Q: The target is an acyltransferase from Eubacterium callanderi.

Target sequence: MEQQLTIDDNVSISSNCIITCRDTIKIGSDVSISPDSLIDDHDYLTKGVIWAGKYKTETVNIGDNCWKSCNTVILKGTQIGNNCVVGAGDILKGVYPDGSVIVQKRETKVRIINEVNGMRKEV

Starting binder: EEEFVIEVSKNGTKTVQLSEDGSPVVVTRTPDSIQITINNPSDRPYKVRVIQEGDIIRLIVTRQ

Here is the predicted structure of the unmutated complex.
């Protein structure tokens, strides 16, 4: 299988970035990629397959004039249009039209390890 | 400002040291993948252009 990997003009890539192409990844012009970025156009088959040695690919496109913030992951099949901003910590798999500002909200669940279950029964 | 050109044929691996204290740009090709790892030091990003020309991947890396 022949891979197609292109990165156009004026793309800035910061430290600890890994781009792995097994089919097609295209990145446009004037893109800023901040540290700790991962871009993949593939994944292994889903849960239930311990080790199959097989993967699925889906083209990844990032348009022109985009800013990809730090610690972000672009997963297979992601289509990002022109003039987009990818928020820090985003893990993207989807289609985002031109001019998108993509922010993923996360809910923090906090559980305090306390003595509720270990409360003294005999006191 | 320096420009480095890295050409990688199929099943090749190239490592280029772009600064005296910096991490390398590594390009590895296998029959089923192309992987680019970029470890530039400090807060100075590299400008990177990648051109696919048949059996050759050409990276043009510019250190600011």
């Amino acid at each position: 299988m022949e891979q197609q990997l292109t990165i156009d003009d004026n793309v800035s890539i910061s430290s600890n970035c890994i781009i792995t192409c097994r089919d097609t990844i295209k990145i446009g012009s004037d893109v800023s990629i901040s540290p700790d970025s991962l871009i993949d156009d593939h994944d292994y088959l889903t849960k239930g397959v311990i080790w199959a040695g097989k993967y699925k690919t889906e083209t990844v496109n990032i348009g022109d004039n985009c800013w990809k913030s730090c610690n972000t992951v672009i997963l297979k099949g992601t289509q990002i249009g022109n003039n987009c901003v990818v928020g820090a910590g985003d893990i993207l798999k989807g289609v985002y039209p031109d001019g998108s500002v993509i922010v993923q909200k996360r809910e923090t669940k906090v559980r305090i390890i306390n003595e509720v279950n270990g409360m003294r029964k005999e006191v | 400002e320096e420009e480095f050109v890295i050409e990688v044929s199929k099943n090749g691996t190239k490592t280029v040291q772009l600064s005296e204290d910096g991490s390398p740009v590594v390009v590895t090709r296998t029959p089923d993948s192309i992987q680019i790892t970029i470890n530039n030091p400090s807060d100075r990003p590299y400008k990177v252009r990648v051109i696919q020309e048949g059996d050759i991947i050409r990276l043009i890396v510019t250190r600011q």

A: All structures and outcomes here are predictions, with no binding measurements behind them.

Q: The first trial substitutes I34M and Y46F in the binder. I34 packs against target Q3 and L5, while Y46 pairs backbones with target I13. What happens?

A: It is inferior by the score. Both keep their backbone bonds, but M34 loses Q3. Flexible methionine may fit less snugly than branched isoleucine.

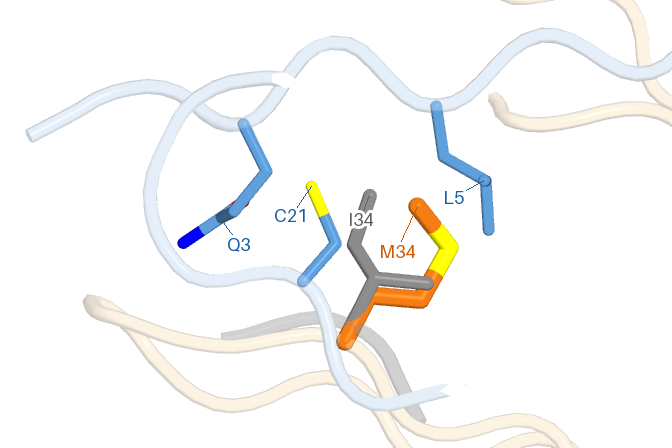
I34M beside target Q3, L5 and C21, with the old side chain gray, the new one orange and target residues blue. Throughout, dashed lines are the polar contacts of just the one model drawn; the text follows the consensus of the predictions, so the two can differ.

Q: And I34M with N40Q? Loop residue N40 lies against target S15, hydrogen bonding through its backbone.

A: The predicted loss is large. M34 again loses Q3, while Q40 keeps its contacts. Comparison with the first trial casts suspicion on the longer glutamine, though the contacts show no reason.

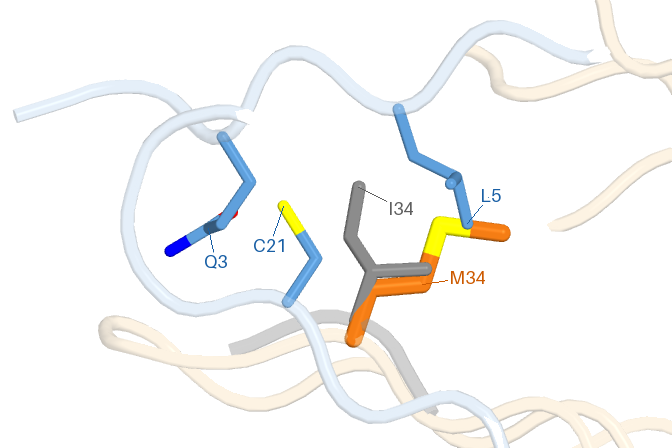
I34M with target Q3, L5 and C21.

Q: Next come S33H, I36L, T37F and V48I. On the target, S33 touches R22, I36 touches L5, T37 grazes C17 and I18, and V48 meets I13.

A: The prediction is about level, so the starting binder remains the template. H33 adds target T20 and F37 packs against I18, but L36 loses L5, while I48 behaves like valine. These effects may cancel.

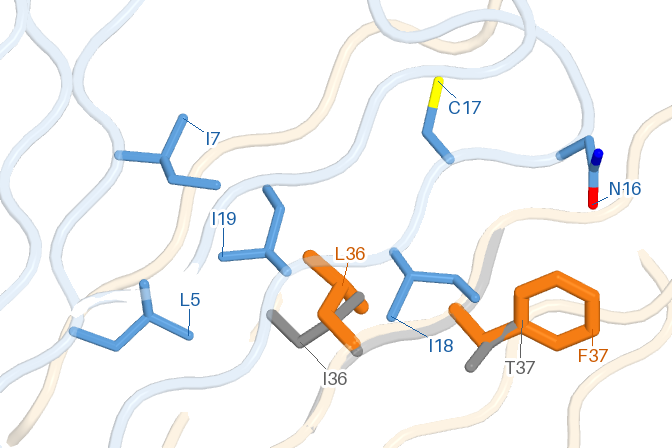
I36L and T37F near target L5, C17, I18 and I19.

Q: What about P31K, D32E, T37I and Q52N? The backbones of P31 and D32 bond to target Q3, and D32 forms a salt bridge with R22. T37 skims target I18, and Q52 bonds to Q3's backbone.

A: This comes out ahead in the prediction and becomes the template. K31 and E32 keep those bonds, E32 reaches target Y55, and I37 packs against I18. N52 touches target Q4 and bonds to L5's backbone, while binder K47 slips off S12. Extra packing may help, but no single substitution can take credit.

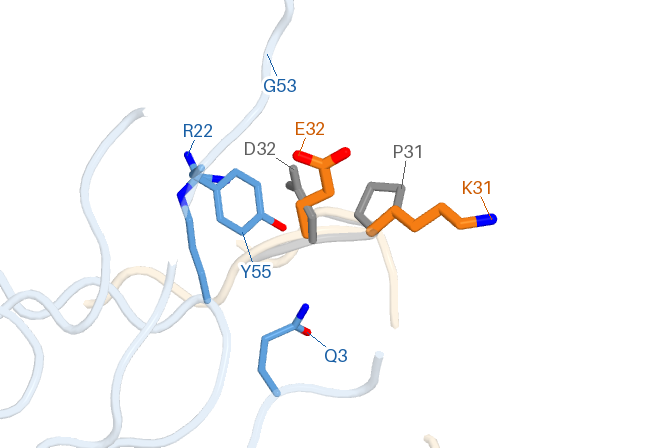
D32E and P31K around target Q3, R22 and Y55.

Q: How do I6V, L18V, E20S and Y46L fare? The first three have no steady target contact, and Y46 bonds to target I13 through its backbone.

A: The score hardly moves. The first three stay out of contact, L46 keeps the pairing, and binder I38 picks up target C17. Backbone bonding probably needs no particular side chain at 46.

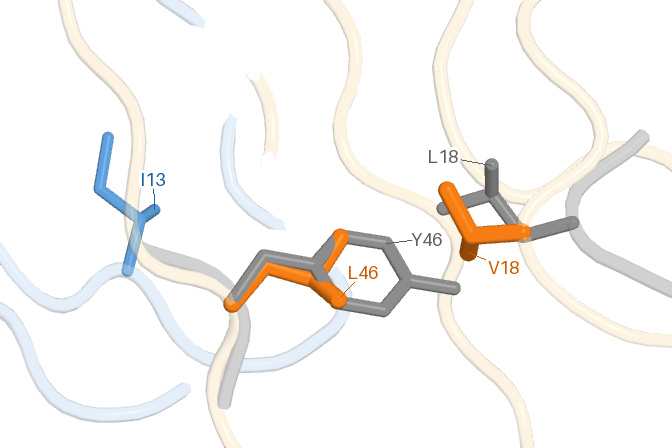
Y46L and L18V, with target I13.

Q: Consider K10Y, T30N, I36V and K47Y. K10 and T30 graze target E2 and Q3 respectively, I36 packs against L5, and K47 hydrogen bonds to N10.

A: The result is a predicted loss. Y10 packs against target E2 and N30 changes little. The shorter V36 misses L5, and Y47 trades its hydrogen bond for packing on N10 and S12. Either lost contact could matter.

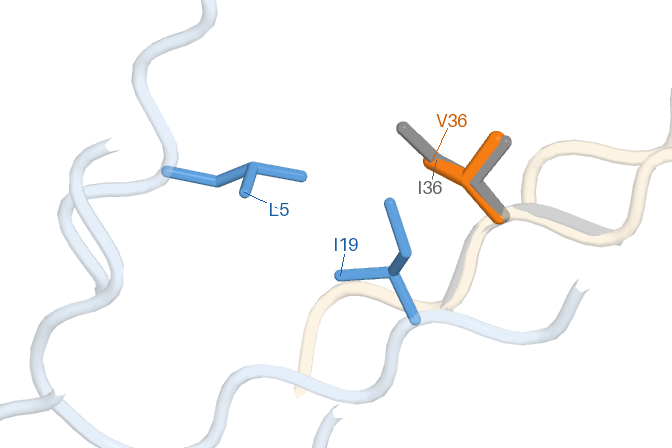
I36V beside target L5 and I19.

Q: And S33F with R49K? S33 touches target R22, while R49 lies against D8 and D9, forming a salt bridge with D9.

A: It roughly ties with the template. F33 covers target T20 as well as R22. K49 keeps the salt bridge but loses D8, possibly offsetting the ring's contribution.

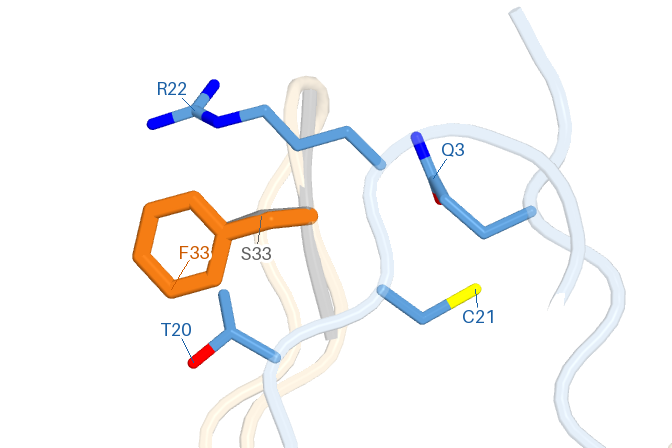
S33F near target T20 and R22.

Q: What of E32R and S33Y? E32 contacts target Q3, R22 and Y55, and S33 touches R22.

A: There is no clear predicted change. R32 keeps only the backbone bond to Q3, Y33 adds target T20, and binder K47 regains S12. The salt bridge to R22 seems dispensable, at least in this combination.

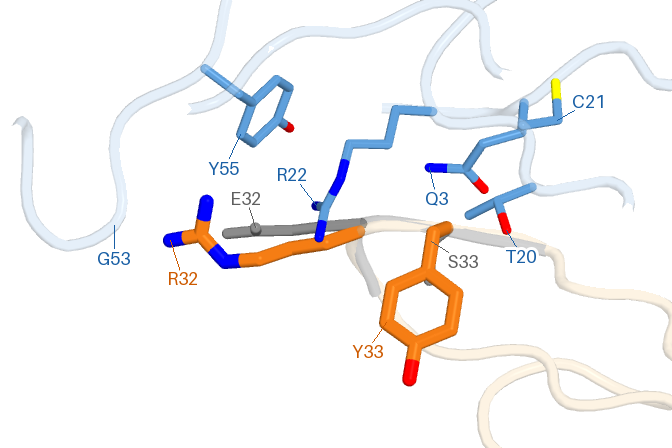
E32R and S33Y among target Q3, T20, R22 and Y55.

Q: Now N39L, N40H, R49N and N52K. On the target, N39 grazes S15 and N16, N40 holds S15, R49 pairs with acidic D9, and N52 contacts Q4 and L5.

A: The design falls behind in the prediction. L39 only brushes N16, and H40 keeps S15. N49 swaps its salt bridge for bonds to the backbone of target I7 and D8, and K52 turns to pair with E2. That new charge pair may not repay the lost ones and the bond to L5.

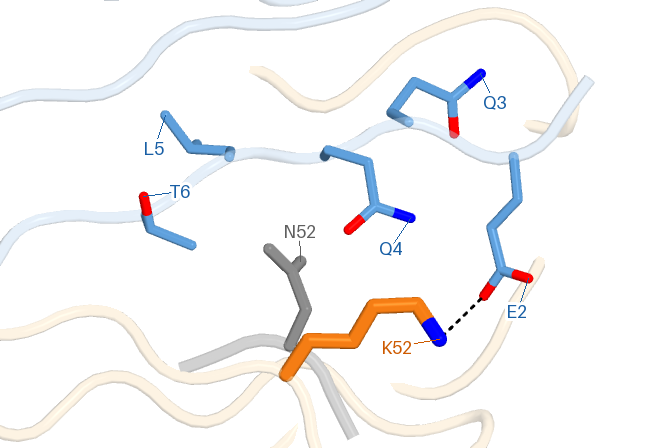
N52K alongside target E2, Q4 and L5.

Q: How about S33E, I37T, Y46L and N52Q? Currently S33 touches target R22, I37 touches I18, Y46 pairs with I13, and N52 meets Q4 and L5.

A: The score is about the same. E33 touches target T20 and takes over the R22 salt bridge from binder E32. T37 loosens from I18, L46 keeps its pairing, and Q52 bonds to Q3 again. Two substitutions from the fourth trial thus appear reversible in this setting.

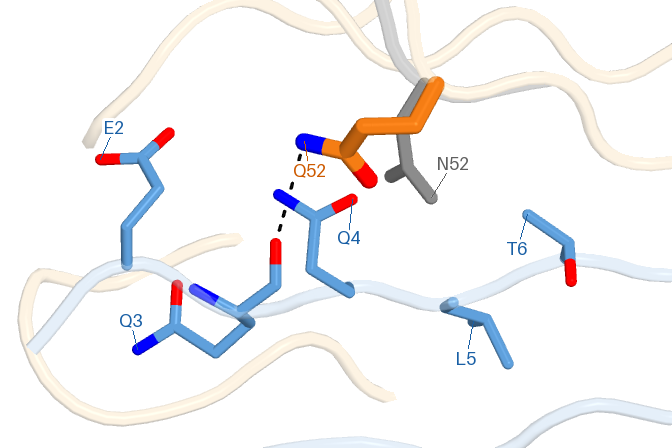
N52Q beside target Q3, Q4 and L5.

Q: Next are K10R, Q35N, N40L and K47L. K10 grazes target E2, Q35 packs against I18 and T20 and bonds to T20, N40 rests on S15, and K47 bonds to N10.

A: This is far inferior by the score, although R10 gains a salt bridge with target E2. N35 keeps its hydrogen bond but loses its packing, L40 retains only the backbone bond, and L47 packs without bonding. Polar side chains that also pack closely may suit these spots.

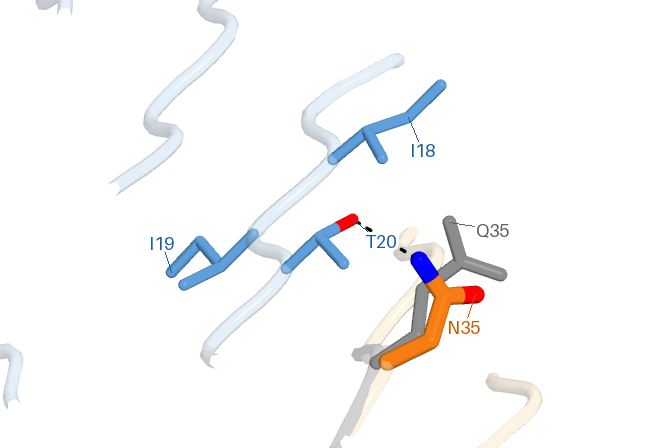
Q35N with target I18, I19 and T20.

Q: What do L18V and S33F do together? Binder L18 has no steady target contact, and S33 touches R22.

A: They give a predicted gain and form the new template. F33 spans target T20 and R22, V18 stays clear, and binder E32 loses its salt bridge. The ring is a plausible cause, but each substitution appeared earlier in a level trial, so the credit is uncertain.

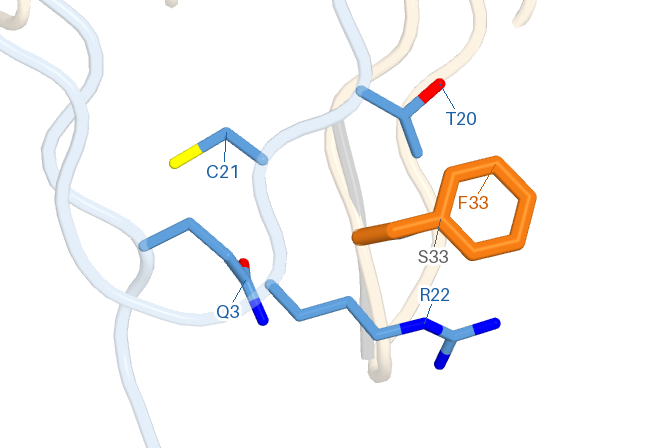
S33F against target T20 and R22.

Q: And K10L, Q35Y, I37V and N39Q? In this template, K10 forms a salt bridge with target E2, Q35 bonds to T20, I37 packs against I18, and N39 bonds to S15.

A: The prediction puts it far behind. V37 still packs, as does Y35, but the three polar interactions vanish and binder F33 leaves target T20. Binder E32 regains R22 and N40 adds a bond to S15, apparently too little to compensate.

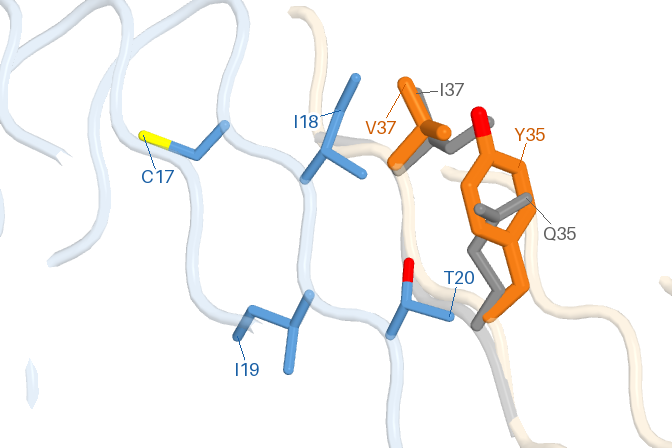
Q35Y and I37V near target I18 and T20.

Q: Then E32L, Q35M, I36L and V50A? E32 bonds to target Q3 and Y55, Q35 grips I18 and T20, I36 touches L5, and V50 covers L5, T6 and I7.

A: A large predicted loss follows. L32 loses Y55, M35 barely reaches the target, L36 shifts from L5 to I19, and A50 loses T6. Bonds from binder N39 and N40 to S15 also go, though N52 finds new partners. Since I36L was tolerated earlier, the others look likelier causes.

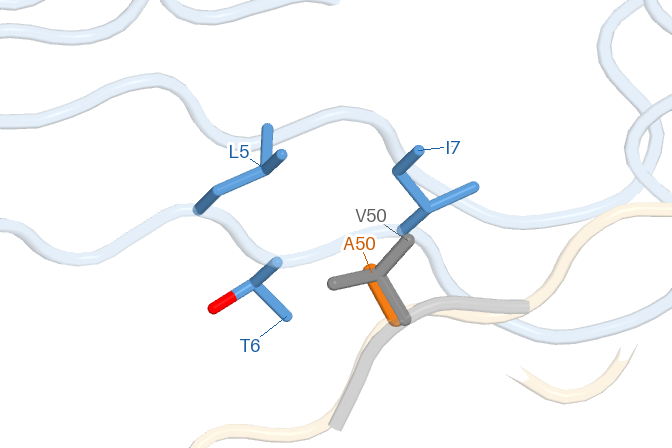
V50A beside target L5, T6 and I7.

Q: What about I38F, N39Y, N40D and N52H? I38 packs against target I13, N39 and N40 bond to S15, and N52 bonds to Q3's backbone.

A: By the score, it is inferior. F38 adds target C17 and H52 moves to Q4 and L5, but Y39 loses contact and D40 keeps only its backbone bond. A looser hold around S15 may be responsible.

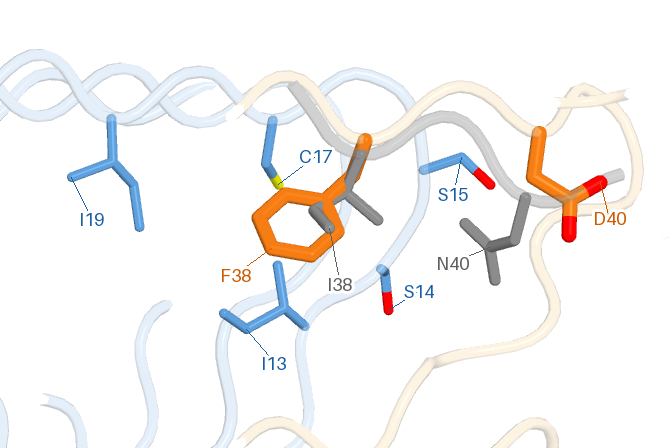
I38F and N40D near target I13, S15 and C17.

Q: And E32D, I36N, I38F and P45S? E32 bonds to target Q3 and Y55, I36 and I38 pack against L5 and I13, and P45 rests on S12 and S14.

A: It comes out far behind, and the prediction cannot place the binder reliably, so new contacts are unknown. A polar asparagine facing hydrophobic L5 is one plausible problem.

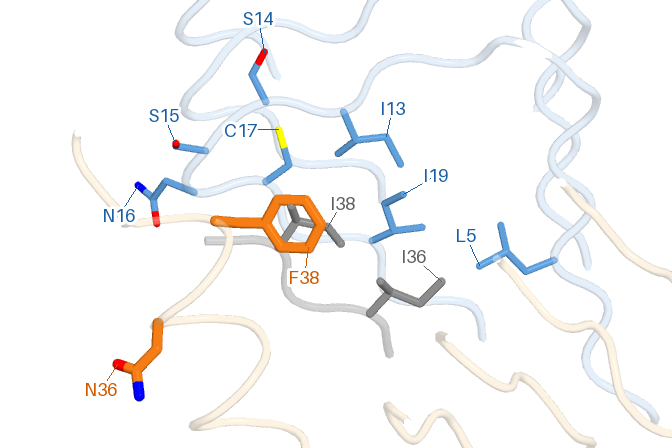
I38F and I36N with target L5, I13 and I19.

Q: Which design is best overall?

A: The twelfth trial's, carrying L18V, P31K, D32E, S33F, T37I and Q52N. It is superior to the start by the score, with a confidently predicted interface.

Final binder: EEEFVIEVSKNGTKTVQVSEDGSPVVVTRTKEFIQIIINNPSDRPYKVRVINEGDIIRLIVTRQ

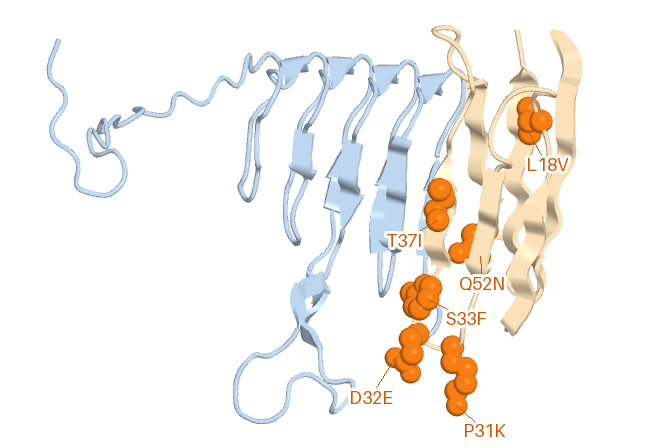
The final complex, target pale blue and binder pale orange, with substituted side chains as orange spheres.

Q: What does this target want from a binder?

A: The predictions favor two strands pairing with its backbone: binder 34–38 along target N16–C21, and 46–50 along I7–I13. Branched hydrophobic side chains at 34, 36, 38, 48 and 50 suit target L5, I7 and I13.

Around them, the predictions favor glutamine at 35 for target T20, asparagines at 39 and 40 for S15, lysine at 47 for N10, and a positive charge at 49 for D9. Phenylalanine at 33 and isoleucine at 37 add packing, while 32 and 46 look more tolerant.

Avoid replacing Q35 or N40, since every trial doing so loses, and be wary of methionine at 34 or smaller side chains at 36 and 50. These substitutions always come with others, so their individual effects remain inferences.